Student: The target is a bacterial HEPN domain-containing protein: MTKQQQPLIEQARQSLDAAKLLTDAGHHGFAAARAYYSMFYVAEAFLAGKGLSFSRHSGVIAAFAQHFTRTKIVPDEFHRHLIRGLEIRHVGDYDYPGSVSAEEAQVQIARAEEFLLLAERLLGQEEPPVARDLPAQQQAGRPAARPRRPRARKR

The starting design is a 94-residue minibinder: DYYIEVEILGAKIKNVPYGNKTLVVAELKYRVEAENEGFYVLDAFLVDEDGEVVGSQEMYIYADKNDKSEKEVKIVYSDVAEKDLDKEFDVRIE

Predicted starting complex, target first:
Amino acid sequence: MTKQQQPLIEQARQSLDAAKLLTDAGHHGFAAARAYYSMFYVAEAFLAGKGLSFSRHSGVIAAFAQHFTRTKIVPDEFHRHLIRGLEIRHVGDYDYPGSVSAEEAQVQIARAEEFLLLAERLLGQEEPPVARDLPAQQQAGRPAARPRRPRARKR
Amino acid sequence: DYYIEVEILGAKIKNVPYGNKTLVVAELKYRVEAENEGFYVLDAFLVDEDGEVVGSQEMYIYADKNDKSEKEVKIVYSDVAEKDLDKEFDVRIE
Repeated sequence: MTKQQQPLIEQARQSLDAAKLLTDAGHHGFAAARAYYSMFYVAEAFLAGKGLSFSRHSGVIAAFAQHFTRTKIVPDEFHRHLIRGLEIRHVGDYDYPGSVSAEEAQVQIARAEEFLLLAERLLGQEEPPVARDLPAQQQAGRPAARPRRPRARKR
Repeated sequence: DYYIEVEILGAKIKNVPYGNKTLVVAELKYRVEAENEGFYVLDAFLVDEDGEVVGSQEMYIYADKNDKSEKEVKIVYSDVAEKDLDKEFDVRIE
């Protein structure tokens, strides 16, 4: 595990521990948000091993898929877990009653724990290289979505 | 240039008190149709009965190749002007 990866994995562990405390206290929205950040820091740790960093959440998630799940280094489900976690974090940051259920918070915590364990296994066996930083990179190659006009159902 | 189609199947939009302001929360059920696997970023506009945009949020979708799945999402609009809170809303996805 490199010197750039170690603090990211530690942040992921701290976020996961906070998520567990928050859901035990009935703050399921905040818990889900912390669980997402745990998974996000894990994704950043994988990318740091390739000398990559990004300024936007969507850039991190897209690059993680490009370099790790499409290449089958990491199971594809972790990409889907990141995207779902980002959706729920948006709501969870408000933590209003009924924003995120206890059951959903537990699902997000379990997913974050699984991802952290995978990262510790895969990155914990790497020899640290000479420390270096690379400039932030723009999200690569993801096509712009162009939805059809959303409207009331016609069928 | 990949296309994704999003069809709103149902929307439940409500005002939620939050400290000294009001959130507008949209609970959407939608169908995705995508030819290509991908991570898609769309805009979910909160619109009033005149079609005027009163709120905007990004919407993130993972789609499988040849996806025709149904999904659900909650979208929070935290900055809807007080004058617009009593209006009827819809969501337009672009």

How does it sit?

Tutor: Every structure and binding effect here is a prediction from computer-generated models, not a measurement. The binder lays its strands against the target's helices and loops. Its Phe39 nestles among the target's Ser58, Ile61, Ala62 and Ile83, with binder Tyr60 and Tyr62 alongside. Binder Tyr18, Leu23 and Val76 meet target Tyr94, and binder Lys74 hydrogen-bonds to the backbone of target Gly98 and Ser99. Other contacts reach the target's arginine-rich tail.

Student: In the first round, what do Val6Leu and Tyr18His do to binding?

Tutor: Predicted binding is about unchanged, so the start remains the parent sequence. Both lie in strand 1. Leucine only grazes the tail, as valine did, and histidine keeps a flat ring against target Tyr94, which may be all that contact needs.

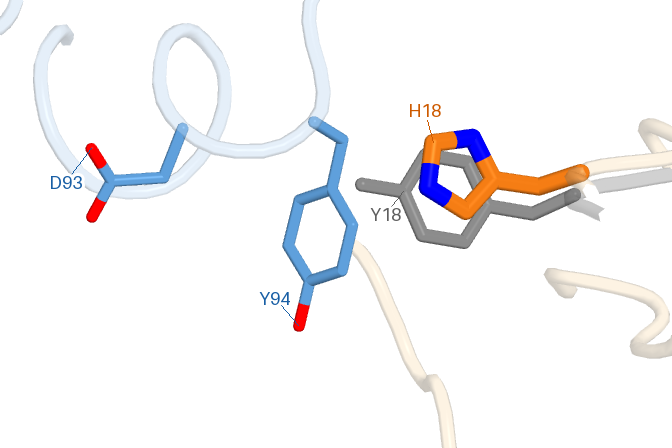
Tyr18His near target Asp93 and Tyr94, with the old side chain gray, the new orange and target residues blue. Dashes in these pictures mark polar contacts in a single prediction; the text follows the consensus of the predictions, so the two can differ.

Student: Are Leu23Ala, Val41Ala, Leu42Tyr and Glu94Arg favourable?

Tutor: No, they are predicted to be unfavourable. In strand 2, alanine gives up leucine's packing against target Tyr94 and Tyr96. The binder shifts, and its Lys74 loses its backbone hydrogen bonds. Ala41 and Tyr42 in strand 3 find new tail contacts, which apparently don't compensate.

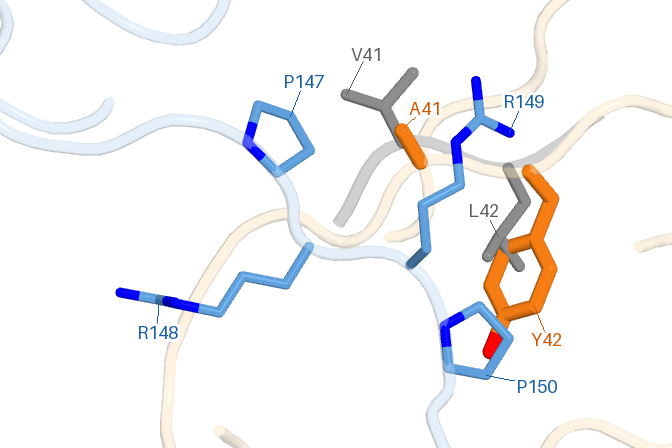
Val41Ala and Leu42Tyr near target Pro147, Arg148 and Pro150, with the old binder overlaid on the new pose.

Student: Is binding diminished with Leu23Phe and Phe39Glu?

Tutor: Yes, greatly in the prediction, and no reliable binding arrangement emerges. Glutamate would put a charge into the largely nonpolar patch that Phe39 covers from strand 3, while Phe23 might crowd the target's tyrosines. Either could be responsible.

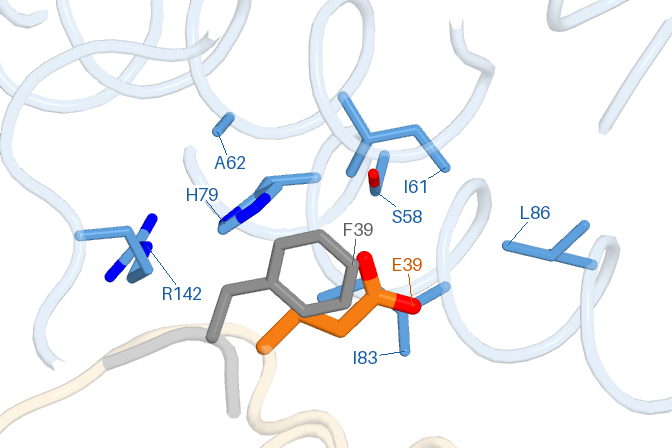
Phe39Glu overlaid on the parent's pose, near target Ser58, Ile61, Ala62 and Ile83.

Student: Could Tyr2Asp, Val6Ile, Tyr18His and Val32Ile cost the binder some grip?

Tutor: No, the modelled grip stays much as before, and the parent sequence stands. The binder moves, with Asp2, in the opening loop, meeting target Arg148 and Ile6 bonding backbone to backbone with target Arg153. These tail contacts bring no evident gain.

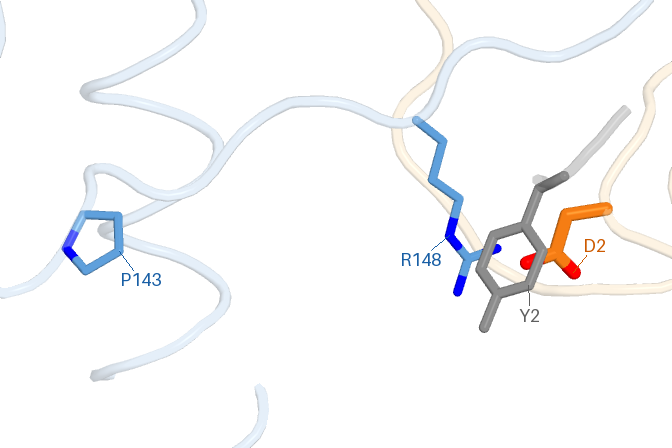
Tyr2Asp with target Pro143 and Arg148.

Student: Do Asp1Glu, Leu9Lys, Tyr18His and Val32Ile make a better binder?

Tutor: No, a worse one by prediction. The binder shifts, but His18 still lies against target Tyr94 and even hydrogen-bonds to its backbone. Glu1 skims the tail, and Lys9 and Ile32 make no lasting target contact. The contacts don't explain the decline.

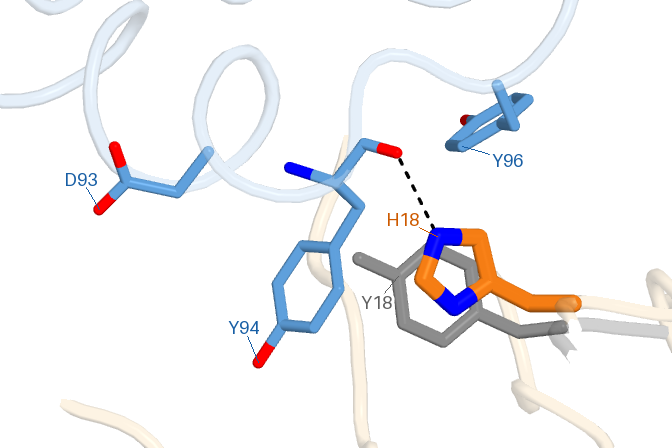
Tyr18His with target Asp93, Tyr94 and Tyr96.

Student: What follows from Tyr2Asp, Val6Leu, Gly10Ser and Asp90Thr?

Tutor: Predicted binding becomes stronger, and this becomes the parent sequence. The binder resettles, positions 2 and 6 lose their faint tail contacts, and none of the new residues holds the target. Serine and threonine might suit strands 1 and 6 better than glycine and aspartate, but that is conjecture.

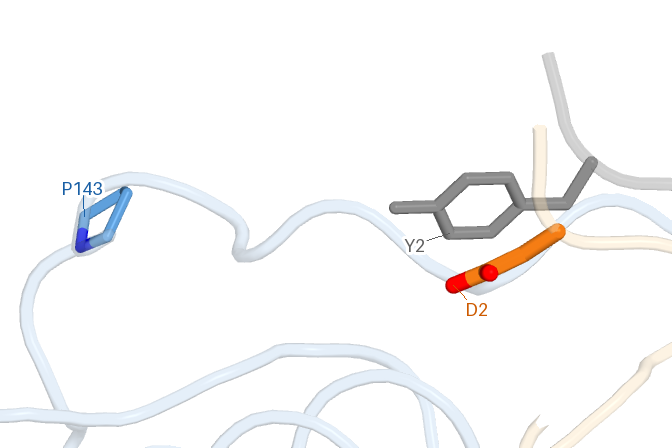
Tyr2Asp with target Pro143.

Student: Would Phe39Tyr and Ile61Val be favourable?

Tutor: No, the prediction is unfavourable. Tyr39 keeps target Ile83 but leaves Ser58, Ile61 and Ala62, perhaps because its hydroxyl fits that patch poorly. In strand 4, Val61 loses isoleucine's light touch on target Ile83, and binder Tyr60 comes off target Leu86 as the pose moves.

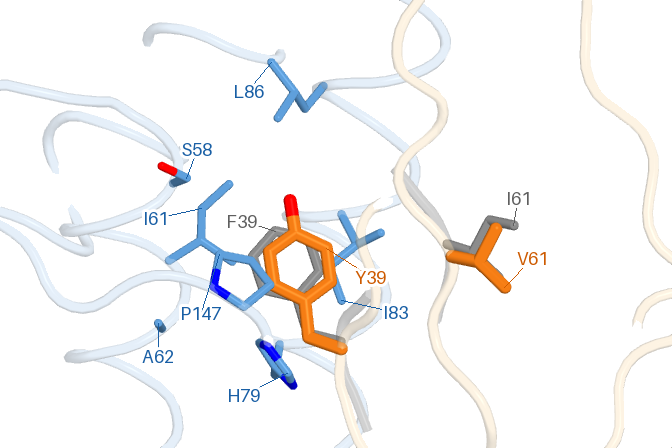
Phe39Tyr and Ile61Val near target Ser58, Ile61, Ala62, Ile83 and Pro147.

Student: Do Gly38Asp and Ile93Val diminish binding?

Tutor: No, predicted binding is enhanced, and both join the parent sequence. Where glycine made no contact, Asp38 in strand 3 forms a salt bridge with Arg70 in a target loop. Binder Tyr62 also gains a hydrogen bond to target Asp76. Position 93 is off the interface before and after, so the charge pair is the likelier cause.

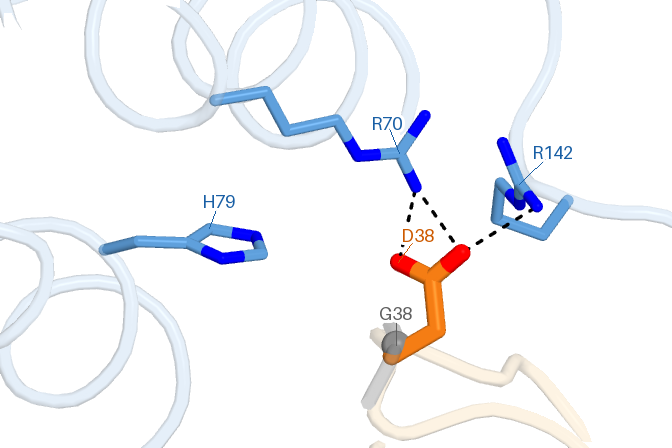
Gly38Asp near target Arg70, His79 and Arg142, with the old binder overlaid on the new pose.

Student: Might Glu7Arg, Phe39Tyr, Phe89Trp and Val91Gly loosen the grip?

Tutor: Yes, the modelled grip loosens sharply. Tyr39 again leaves target Ser58, Ile61 and Ala62, and binder Tyr62 and Ser78 lose their hydrogen bonds to target Asp76 and Tyr94. The other changes scarcely touch the target, though glycine could destabilize strand 6.

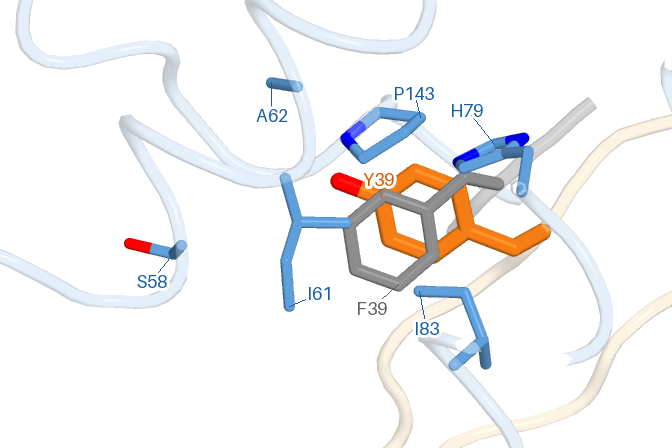
Phe39Tyr near target Ile61, Ala62, His79, Ile83 and Pro143.

Student: Is the binder better with Asp2Met, Asp38Thr, Val73Ile and Glu88Lys?

Tutor: No, it is predicted to be worse. Neutral Thr38 cannot keep the salt bridge to target Arg70, which supports the value of an acid there. Ile73 rests on target Glu87 as valine did, and loop positions 2 and 88 stay out of contact.

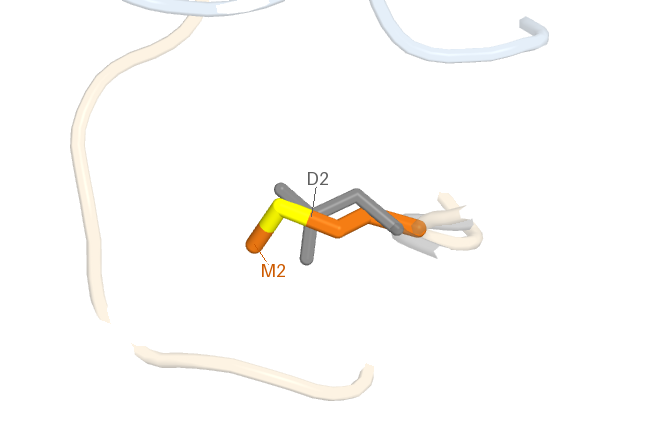
Asp2Met, with the old binder overlaid on the new pose and no target residue close enough to draw.

Student: How do Val41Leu, Glu58Leu, Ile61Val and Phe89Leu affect binding?

Tutor: Predicted binding becomes much weaker. Leucine at 58, in strand 4, removes a salt bridge to target Arg56, while positions 41 and 61 lose light contacts. The binder shifts, its Phe39 slips off target Ala62, and its Tyr62 and Ser78 lose their hydrogen bonds. The lost charge pair may be only part of the cause.

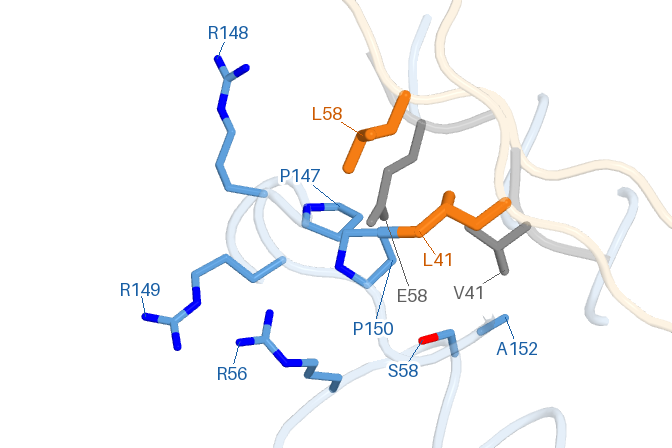
Val41Leu and Glu58Leu near target Arg56, Ser58 and Arg149.

Student: Do Tyr30Phe and Ile75Leu count as favourable?

Tutor: No, they are computed to be unfavourable. Phe30 in strand 2 loses a slight contact with target Glu87, and Leu75 in strand 5 brushes target His90 as isoleucine did. Yet the binder shifts, losing contacts with target Ala62 and Asp76. These mild substitutions may alter how the strands support the binding face.

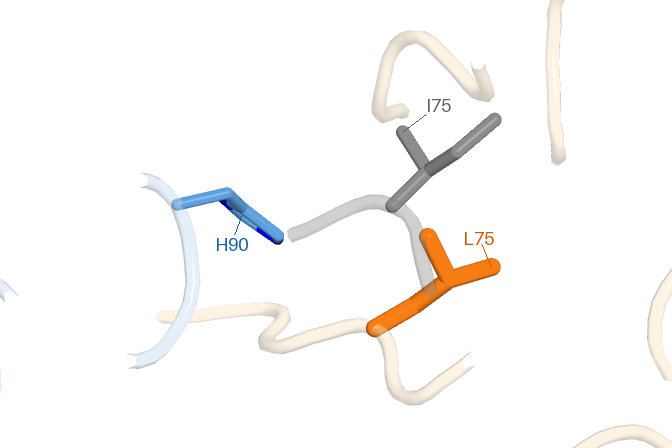
Ile75Leu with target His90.

Student: Is binding reduced by Glu7Gln, Phe39Pro, Gln57Ala and Tyr60Asn?

Tutor: Yes, predicted binding falls steeply. Proline covers less of Phe39's patch and suits a strand poorly. In strand 4, Ala57 no longer reaches target His90, and Asn60 only skims target Leu86, where tyrosine packed. Binder Val76 also loses its backbone hydrogen bond to target His90. New tail contacts, including Gln7's, seem a poor exchange.

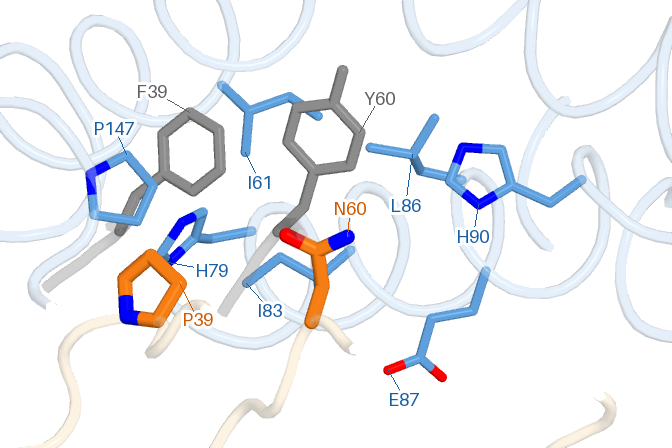
Phe39Pro and Tyr60Asn near target His79, Ile83, Leu86 and His90.

Student: Could Leu9Asp, Tyr18His, Glu35Ser and Val73Thr weaken the grip?

Tutor: No, the modelled grip tightens, and this becomes the parent sequence. In strand 5, threonine keeps valine's branched shape but adds a hydroxyl that hydrogen-bonds to target Glu87. That is a plausible cause, though not an isolated one. His18 keeps the contact with target Tyr94, and Asp9 and Ser35 stay clear. The bond from binder Tyr62 to target Asp76 disappears, so it seems dispensable.

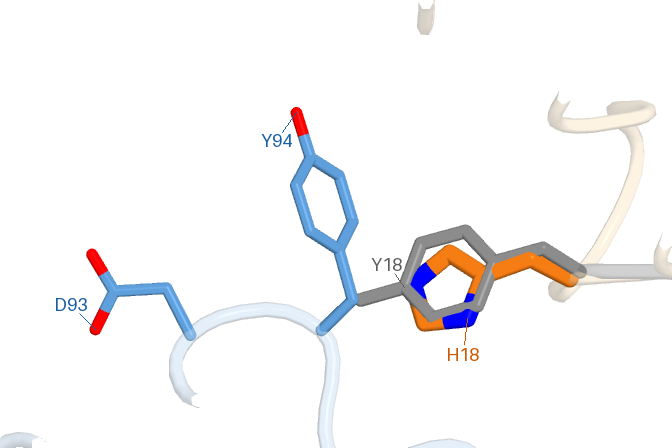
Tyr18His beside target Asp93 and Tyr94.

Student: Do His18Ala, Glu72Trp, Lys74Arg and Val93Tyr make a better binder?

Tutor: No, a far worse one by prediction. Ala18 loses the contact with target Tyr94 that both rings supplied. In strand 5, Arg74 keeps the hydrogen bond to target Ser99 but loses the one to Gly98. Trp72 only grazes the target, and Tyr93 gains tail contacts. The losses at 18 and 74 are the likeliest causes.

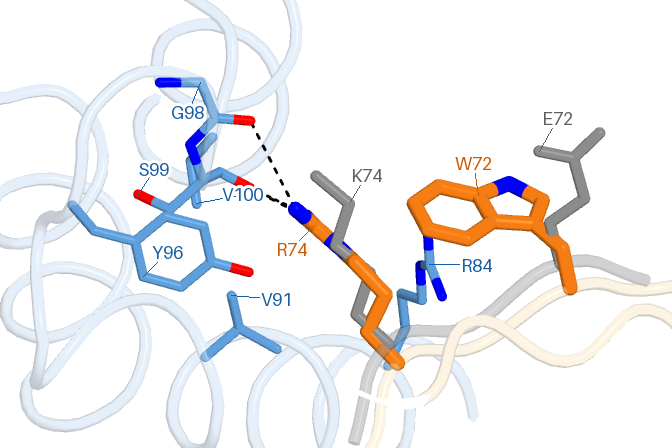
Lys74Arg and Glu72Trp near target Arg84, Val91, Gly98 and Ser99.

Student: Which design comes out best?

Tutor: The parent sequence from round 14, predicted to bind far better than the start, with a confidently modelled interface. It carries Tyr2Asp, Val6Leu, Leu9Asp, Gly10Ser, Tyr18His, Glu35Ser, Gly38Asp, Val73Thr, Asp90Thr and Ile93Val: DDYIELEIDSAKIKNVPHGNKTLVVAELKYRVEASNEDFYVLDAFLVDEDGEVVGSQEMYIYADKNDKSEKETKIVYSDVAEKDLDKEFTVRVE

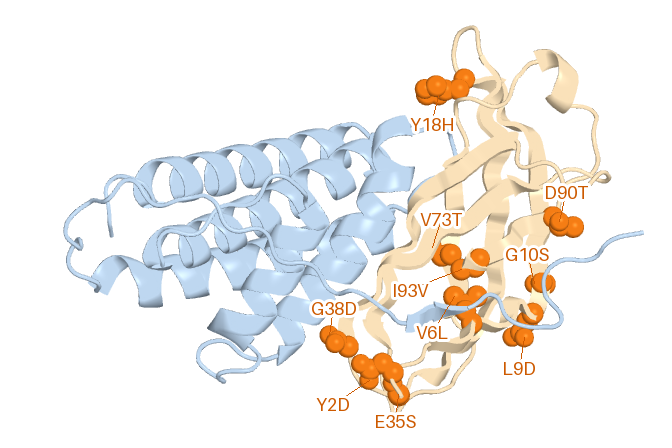
The final complex, with the target pale blue, the binder pale orange and side chains that differ from the start as orange spheres.

Student: What does this target want from a binder?

Tutor: Most evidence comes from grouped changes, but the predictions favor phenylalanine at binder position 39, against target Ile61, Ala62 and Ile83, with Tyr60 and Tyr62 covering the nearby helix. Around the target's Tyr94 and Tyr96, they favor a ring at binder position 18 and nonpolar Val16, Leu23, Val25 and Val76.

For polar contacts, they favor an acid at 38 for target Arg70, a hydroxyl at 73 for target Glu87, and Lys74 for the backbone of target Gly98 and Ser99. Binder Gln57 against target His90, Glu58 near target Arg56 and Ser78 bonding to target Tyr94 also look worth keeping.

They disfavor tyrosine, glutamate or proline at 39, alanine at 18 or 23, and trading contacts on the target's helices and loops for contacts on its tail.